Binding an arginine-rich face of a TIR domain

Arginine and lysine pose a double problem for a binder: their tips are charged, while their long stems offer hydrocarbon surface to pack against. The site considered here, on a TIR domain-containing protein from Actinoplanes, mixes these residues with prolines, tyrosines and glutamines. Each binder position must therefore balance charge pairing, hydrogen bonding and nonpolar fit.

The target sequence is: MTSNAVPDDDRSPVFFMSYAHRPNNAGDHHVKQFYDLVYSHVDELLGLPPGQEAGFIDAEMTGGQRWSDDLAYAIGHCQVLVPLVSPRYTQSEWCAREWNAFQRRTRRTVPGGALSPGDLPVIPVWWTPYRLDRLPKAIRDVQFFTADGLPRPEMAQMYQKQGLYGLLQLGQPGLEVYEAVGWFLARRIADSYGTHDVEAGDVDFTGLSTRFGEDI

The starting design, a 71-residue minibinder, is: GAEGLSSEERVSIFAKIAFLYDNFKEDDLDDYDELIGLMEDFFDAGPDEAADKLKKFMDALNKLYNKKASQ

A model of the two together, with the target as the first chain:
């Protein structure tokens, strides 16, 4: 169906959404809801051919097994990492390994690209209210999704002060902002996919640090 | 586990969280992180756990809110 001779899987999934699990998958449906929203938008924006996935969600495959072949493939081929940042995220050994695995990837130099040489496309978002000055240095040094693209400044303030989780739990005034964040995040993901190329690679999870940025 | 909260209660809770976001200091950070965790514990809780988790969350929220509002 696609006219592209290169296997679609070299750059698929477009994004990898990383989040901190809770026991018995409590709250996973909230994360899945946001993932589905962003997945739909990225798929639409890029017009992905059949068989190419817009996203992958970091989910436990078998009661705590985090290193499935699907996860390893996704982190080794995705073009954008999307952390859902919360205090639990910053304390998660699984999320730190996913972060460190992605940060070991190689990006091709693209003239005119927005990222500095050596920087990888990581777009953290606020899942819960949290502050940059509280984050581990590795996370703090990455440019978070900012609400500067939203239509009104008050929407950006609500997002920053409540996080996506808070916006969802707040109800009606929060839902408009939640949906806007989902759309503008998807646009940022699609733009990054179109302007950067992260080389596919095998990811070896053995020996990766459980602390953000302390790999190797 | 938010089935027992009215819209007015949710707005009040999240207004307090926004106030704390604007007003907490470096020596509040551990309390703030704990509060956010308790928030997630409550809103993700099933029916059997919701009352206990709401109490823990609201106790922490009001303690930190009252501390900062008095400054």
């Amino acid at each position: 169906m696609t006219s592209n001779a290169v296997p679609d899987d070299d750059r698929s999934p477009v994004f990898f959404m990383s989040y901190a699990h809770r026991p018995n998958n409590a709250g996973d449906h909230h994360v899945k809801q946001f993932y589905d929203l962003v997945y739909s938008h990225v798929d639409e924006l890029l017009g992905l051919p059949p068989g190419q996935e817009a996203g992958f969600i970091d989910a436990e495959m078998t009661g705590g097994q985090r290193w499935s072949d699907d996860l390893a493939y996704a982190i080794g081929h995705c073009q954008v990492l999307v952390p859902l940042v919360s205090p639990r995220y910053t304390q998660s050994e699984w999320c730190a390994r996913e972060w460190n695995a992605f940060q070991r990837r190689t990006r091709r130099t693209v003239p005119g690209g927005a990222l500095s040489p050596g920087d990888l496309p990581v777009i953290p978002v606020w899942w819960t209210p949290y502050r940059l000055d509280r984050l581990p240095k590795a996370i703090r040094d990455v440019q978070f999704f900012t609400a500067d693209g939203l239509p009104r400044p008050e929407m950006a303030q609500m997002y920053q002060k409540q996080g996506l989780y808070g916006l969802l739990q707040l109800g009606q005034p929060g839902l408009e902002v939640y949906e806007a964040v989902g759309w503008f995040l998807a646009r940022r993901i699609a733009d990054s996919y179109g302007t950067h190329d992260v080389e596919a690679g095998d990811v070896d999870f053995t020996g990766l640090s459980t602390r953000f940025g302390e790999d190797i | 586990g938010a089935e027992g909260l009215s819209s007015e209660e949710r707005v009040s809770i999240f207004a307090k969280i926004a106030f704390l976001y604007d007003n907490f200091k470096e020596d509040d950070l551990d309390d703030y992180d704990e509060l956010i965790g308790l928030m997630e514990d409550f809103f993700d809780a099933g029916p059997d756990e919701a009352a206990d988790k709401l109490k823990k969350f609201m106790d922490a929220l009001n303690k930190l809110y009252n501390k900062k509002a008095s400054q």

Every structure described here, and every gain, loss or neutral effect, is a computational estimate rather than a measurement.

Two binder helices form the interface. The first runs along the target from Gln160 to Leu170 and reaches Arg131. The second crosses target Pro87, Thr128, Pro129 and Tyr165, and offers acidic side chains to target Arg22, Arg88 and Arg134. Each step edits the best design so far, called the parent, and is compared with it.

Step 1 combines G4L, in a loop, with G37E, in the second helix. Neither glycine has a lasting contact with the target. The variant outperforms the parent in silico, and both edits are carried forward. Leu4 remains free of steady contacts, while Glu37 lies against target Pro87 and Arg88 and makes a backbone hydrogen bond with the latter. Binder Glu40 and Asp44 also gain backbone hydrogen bonds with target Tyr165. Replacing a helical glycine may both steady the helix and extend the interface, though the two edits are not tested separately.

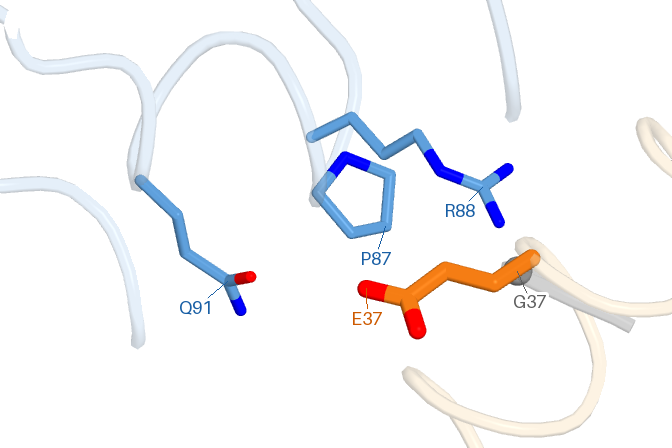
G37E is shown beside target Pro87, Arg88 and Gln91, with the old residue gray, the new one orange and the target residues blue. Dashes in these pictures mark polar contacts in a single prediction; the text follows the consensus of the predictions, so the two can differ.

Step 2 makes A18L, F24Y and F43H. In the parent, Ala18 of the first helix touches target Lys161, loop residue Phe24 meets target Arg131, and Phe43 of the second helix rests on target Tyr165 and Gln169. Predicted binding is much weaker. No reliable bound arrangement emerges, so crowding at position 18 and added polarity at the other two are only possible explanations.

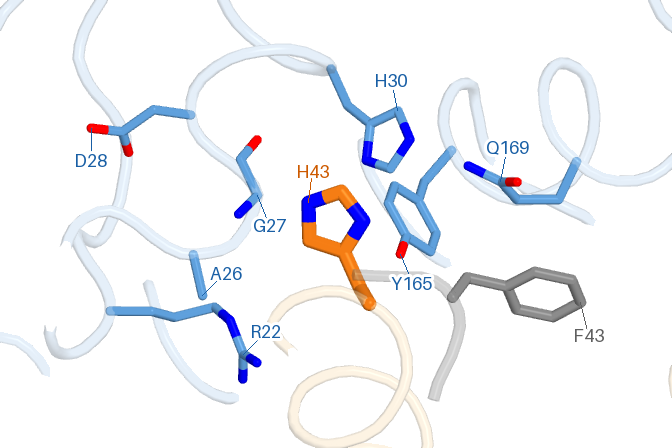
F43H, overlaid on the parent's pose, is shown with target His30, Tyr165 and Gln169.

Step 3 brings together F14Y, E37T and F43Q. Phe14, in the first helix, nestles among target Gln162, Gly166, Gln169 and Leu170, with a backbone hydrogen bond to Gln162. Glu37 meets target Pro87 and Arg88, and Phe43 meets target Tyr165 and Gln169. The set is expected to reduce affinity greatly. The binder cannot be placed with confidence, perhaps because polar groups are costly to bury where the two phenyl rings sit.

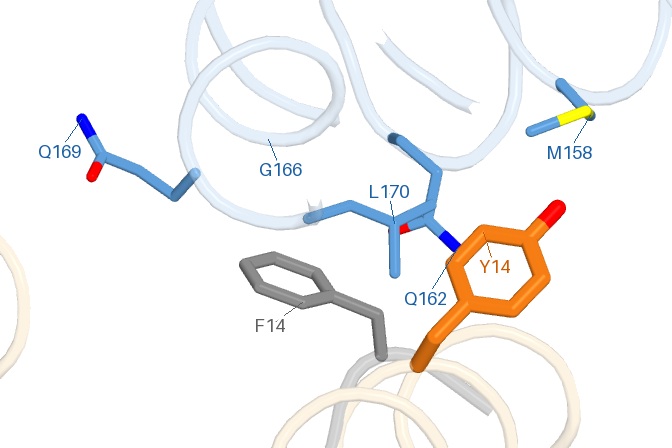
F14Y, overlaid on the parent's pose, is shown among target Gln162, Gly166, Gln169 and Leu170.

In step 4, F14D and F43L replace the same two rings, which flank target Gln169. This variant underperforms badly in silico, and its position on the target is uncertain. Aspartate probably brings an unpaired charge to an uncharged patch, and leucine may cover target Tyr165 less fully.

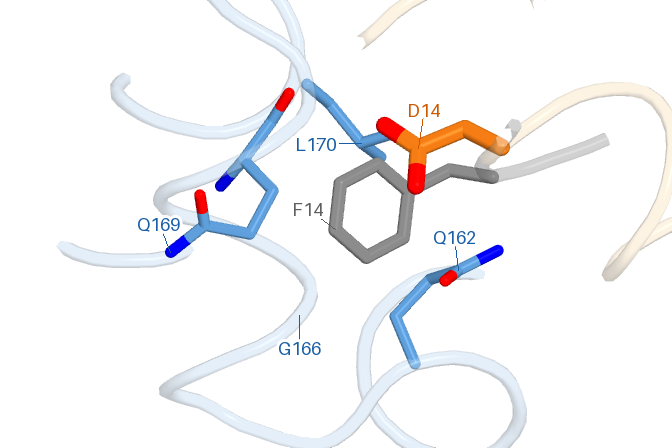
F14D is shown with target Gln162, Gly166, Gln169 and Leu170.

Step 5 is the single edit Y32F, at a second-helix tyrosine that leans on target Pro129. It is predicted to improve binding, and the variant becomes the parent. Phe32 keeps the proline contact, although binder Met39 loses touch with target Thr128. The ring appears sufficient here, and removing the hydroxyl may lower the cost of shedding water.

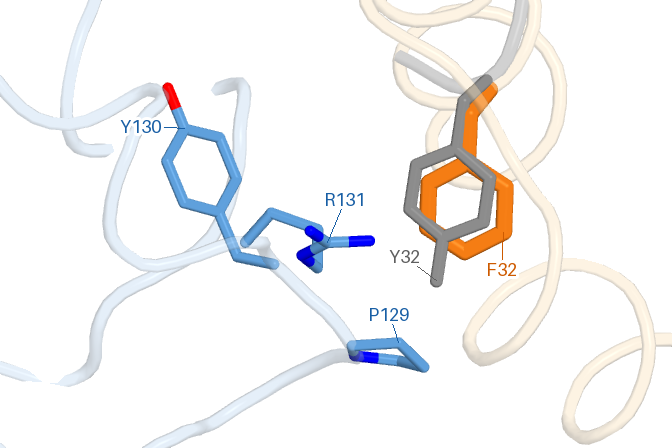
Y32F is shown beside target Pro129, Tyr130 and Arg131.

Step 6 pairs R10K with M39H. Arg10, in the first helix, hydrogen bonds to the backbone of target Gln169, and Met39, in the second, lies against target Tyr165. Predicted binding falls sharply, with no dependable model of the complex. The shorter lysine may miss the backbone, or histidine may fit poorly in place of a flexible, nonpolar chain.

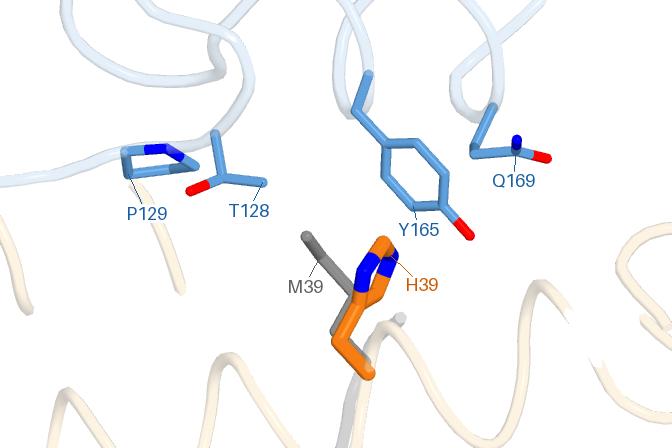
M39H, overlaid on the parent's pose, is shown with target Thr128, Pro129, Tyr165 and Gln169.

Step 7 makes F14I and E40L. Phe14 covers the patch around target Gly166, while Glu40, in the second helix, forms a salt bridge with target Arg88 and touches target Thr128 and Tyr165. The pair is predicted to impair binding severely. Ile14 keeps the backbone hydrogen bond but packs against target Leu170 alone. Leu40 touches target Arg22, Thr128 and Tyr165, without the salt bridge or the backbone bond to Tyr165. Despite some new contacts nearer the binder's N terminus, its Ala18 and Asp22 stop packing against target Lys161. The first helix may sit less well, but either edit could contribute.

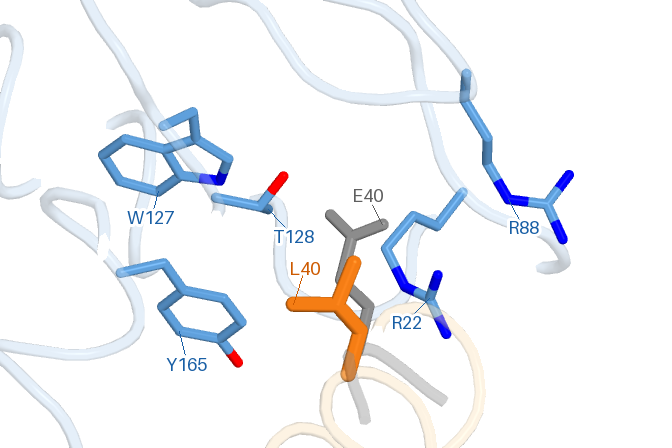
E40L is shown among target Arg22, Arg88, Trp127, Thr128 and Tyr165.

Step 8 changes only that glutamate, the partner of target Arg88, through E40W. The variant strongly underperforms the parent in silico. Trp40 nevertheless reaches target Arg22, Ser86, Arg88, Trp127, Thr128 and Tyr165, and binder Glu37 trades its backbone bond with Arg88 for a salt bridge. Position 40 loses both its own salt bridge and its backbone bond to Tyr165. The rigid indole is probably too bulky: touching more of the target need not mean fitting it better.

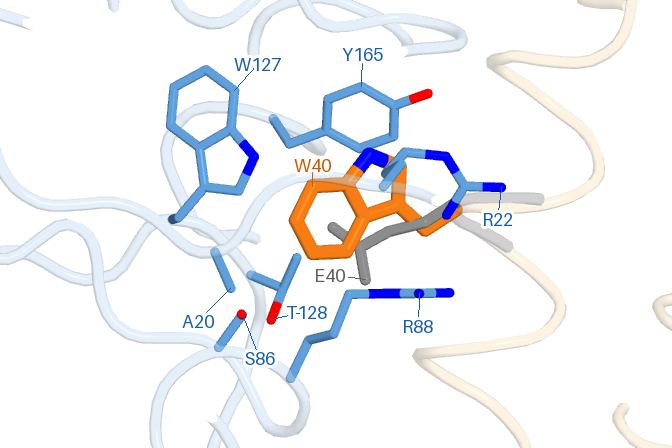
E40W is shown with target Arg22, Ser86, Arg88, Trp127, Thr128 and Tyr165.

Step 9 applies I36A, E40K and D41E to the second helix. Ile36 sits against target Pro87, Thr128 and Pro129, Glu40 pairs with target Arg88, and Asp41 pairs with target Arg22 and Arg88. A large reduction in affinity is expected, and no clear binding mode is found. Alanine plausibly leaves a gap, while lysine brings positive charge close to the arginines.

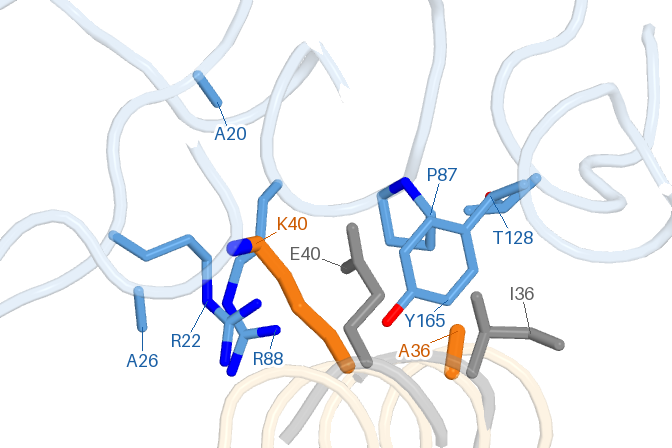
E40K and I36A, overlaid on the parent's pose, are shown with target Arg22, Pro87, Arg88, Thr128 and Tyr165.

Step 10 consists of V11M, F14L and D44M. Val11, in the first helix, only grazes target Leu170, which Phe14 also contacts. Asp44, in the second, pairs with target Arg22, touches target Ala26 and Gly27, and hydrogen bonds to target His30 and Tyr165. Predicted binding is far weaker. The complex is too uncertain to read contacts from, but losing the ring or the aspartate's polar network could each be costly.

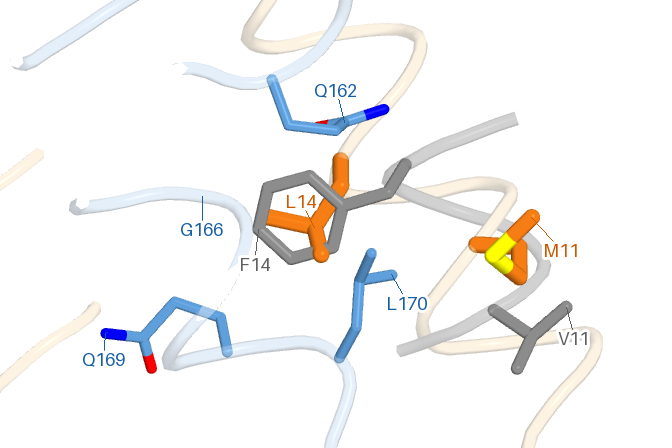
F14L and V11M are shown beside target Gln162, Gly166, Gln169 and Leu170.

Step 11, I36V, shortens the side chain facing target Pro87, Thr128 and Pro129. Predicted binding is essentially unchanged, and the parent stays. Val36 holds on to Pro87 and Thr128 but loses Pro129, suggesting that a smaller branched residue supplies the packing that matters.

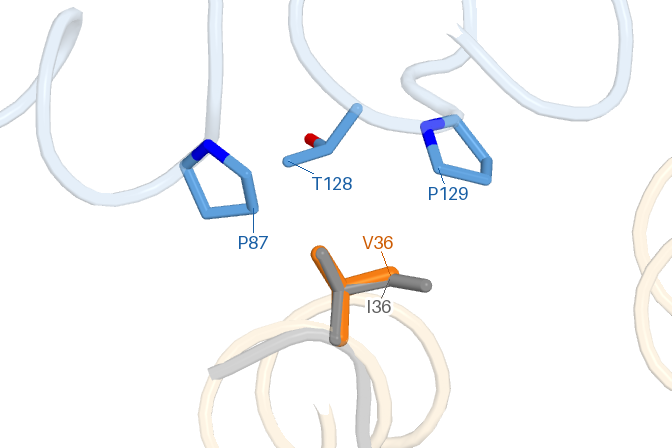
I36V is shown with target Pro87, Thr128 and Pro129.

Step 12 combines E40K, D41S and F43W. Between them, the two acids pair with target Arg22 and Arg88, and Phe43 rests on target Tyr165 and Gln169. These edits are predicted to impair binding greatly, leaving no trustworthy placement. Charge repulsion is again a reasonable suspect, and the larger ring may add crowding.

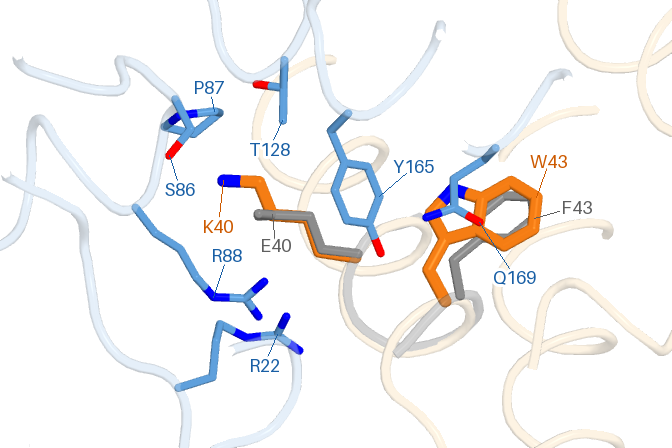
E40K and F43W, overlaid on the parent's pose, are shown with target Arg22, Arg88, Tyr165 and Gln169.

Step 13 makes D30Q and F43Q. Asp30, early in the second helix, forms a salt bridge with target Arg134, while Phe43 meets target Tyr165 and Gln169 near the helix's other end. The variant underperforms by a wide margin in silico and has no well-defined pose. Removing a charge pair and an aromatic contact may loosen both ends at once.

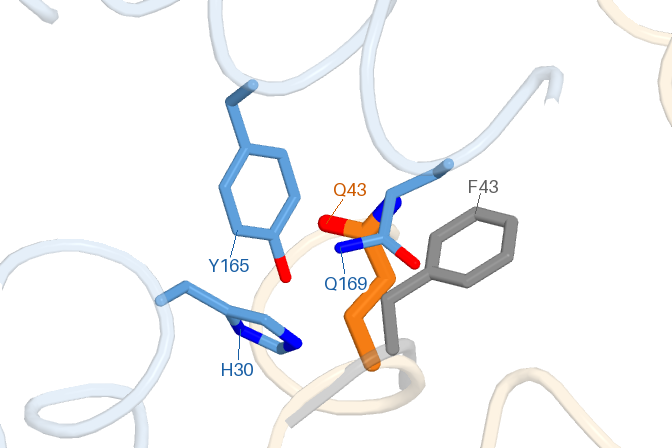
F43Q, overlaid on the parent's pose, is shown beside target His30, Tyr165 and Gln169.

Step 14 brings together F24V, E34N and E40M. Phe24 touches target Arg131, Glu34 in the second helix has no steady partner, and Glu40 engages target Arg88, Thr128 and Tyr165. The set is expected to enhance affinity, and all three edits pass into the parent. Val24 keeps the Arg131 contact and adds a backbone hydrogen bond to it, while Asn34 stays unengaged. Met40 lies against target Arg22, Thr128 and Tyr165 and, unlike leucine or tryptophan, preserves the backbone bond to Tyr165.

The polar contacts also rearrange. Target Arg88 loses its salt bridges to binder positions 40 and 41 and its backbone bond with Glu37, but Glu37 now forms salt bridges with both target Arg22 and Arg88. Binder Asp44 loses its hydrogen bond to target His30. Flexible methionine may fill the space while Glu37 takes over the charge pairing, although no single edit can be given the credit.

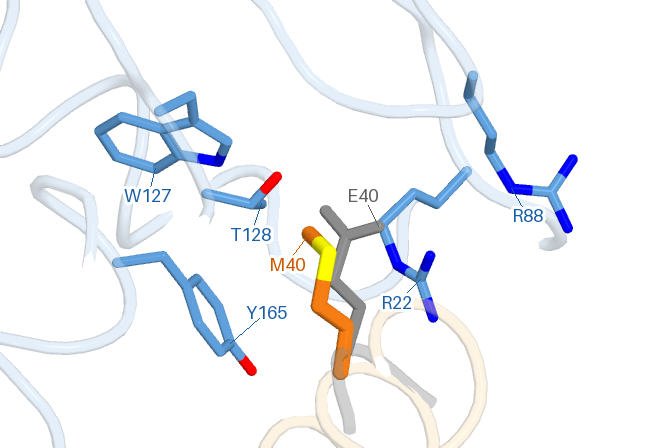
E40M is shown among target Arg22, Arg88, Trp127, Thr128 and Tyr165.

Step 15 makes Y21F, I36W and D44Y. Tyr21, in the first helix, contacts target Arg131, Gln160 and Lys161, with hydrogen bonds to the first two. Ile36 faces target Pro87, Thr128 and Pro129, and Asp44 bonds with target Arg22 and Tyr165. Predicted binding is much weaker. Phe21 loses both hydrogen bonds, and Trp36 leaves Pro87 and extends to target Gln162, Tyr165 and Gly166. Tyr44 hydrogen bonds to target His30 but gives up the salt bridge and the hydrogen bond to Tyr165. The added bulk apparently does not repay the lost polar interactions.

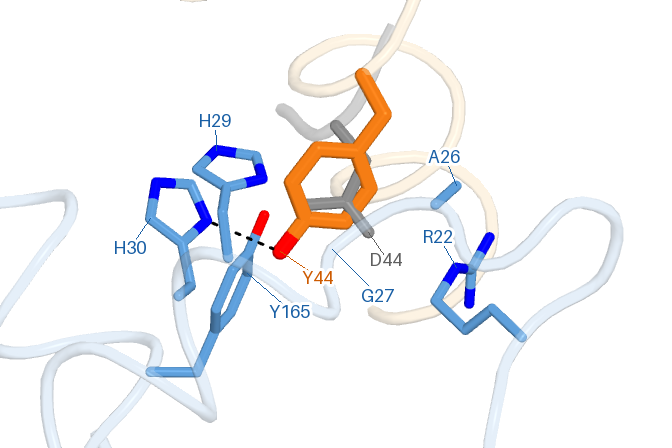
D44Y is shown with target Arg22, Ala26, Gly27, His29, His30 and Tyr165.

Step 16 pairs D33S with I36V. Asp33, in the second helix, touches target Pro87 and Tyr130 and pairs with target Arg134, while Ile36 shares the Pro87 contact. The variant performs about as well as the parent in silico and is not carried forward. Ser33 retains only Pro87, and Val36 here keeps all of isoleucine's partners. New contacts from binder Leu29 to target Asp133 and from binder Phe32 to target Arg131 may offset the missing salt bridge.

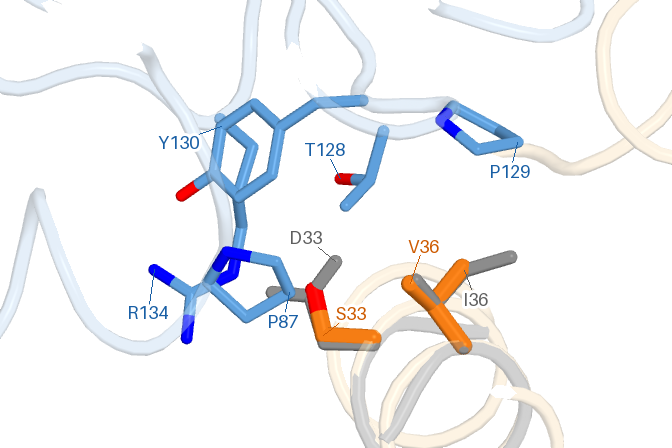
I36V and D33S are shown with target Pro87, Thr128, Pro129, Tyr130 and Arg134.

Step 17 is A2I, at a loop residue that just brushes target Gln169. Affinity is expected to stay about the same, so the parent is retained. Ile2 settles against Gln169, while binder Asp44 loses contact with target Gly27. A contact made by a presumably mobile terminus may be worth little.

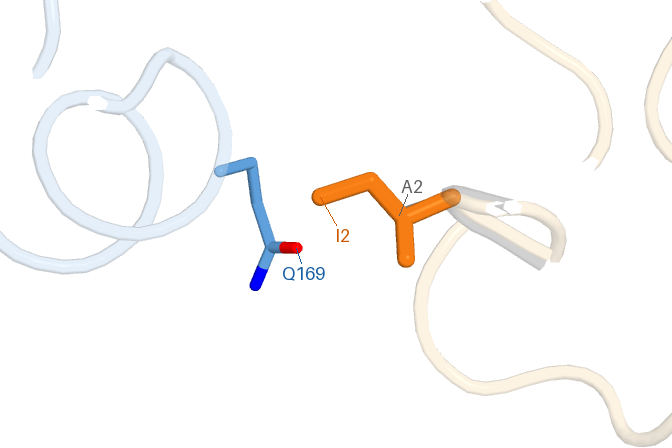
A2I is shown beside target Gln169.

The best design of the series is the one from step 14. It carries G4L, F24V, Y32F, E34N, G37E and E40M, and it far outperforms the starting design in silico, with a confidently modelled interface.

Its sequence is: GAELLSSEERVSIFAKIAFLYDNVKEDDLDDFDNLIELMMDFFDAGPDEAADKLKKFMDALNKLYNKKASQ

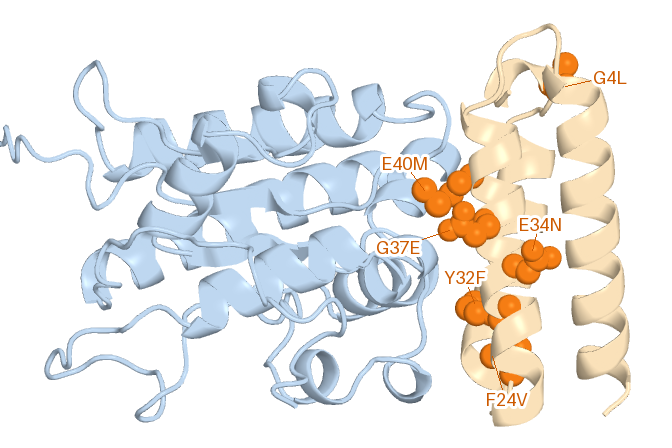
The whole final complex is shown with the target pale blue, the binder pale orange and the side chains that differ from the start as orange spheres.

Against this target, the predictions favor well-fitted nonpolar side chains bordered by acids. On the binder, that means phenylalanine at 14 over target Gly166, at 32 against target Pro129, and at 43 beside target Tyr165. Every variant that replaces Phe14 or Phe43 has much weaker predicted binding, although each carries other edits too. Position 36 suits isoleucine or valine, and position 40 accommodates glutamate or, in the best design, methionine.

Around these, the favored design directs Glu37, Asp41 and Asp44 toward the target's Arg22 and Arg88 region, and Asp30 toward target Arg134, while keeping the hydrogen bonds of binder Arg10 and Tyr21. Positions 2 and 33 appear more forgiving. The predictions argue directly against tryptophan at 40. On the weaker evidence of combined edits, they also discourage lysine at 40, very small or very large residues at 36, and giving up the acid at 44.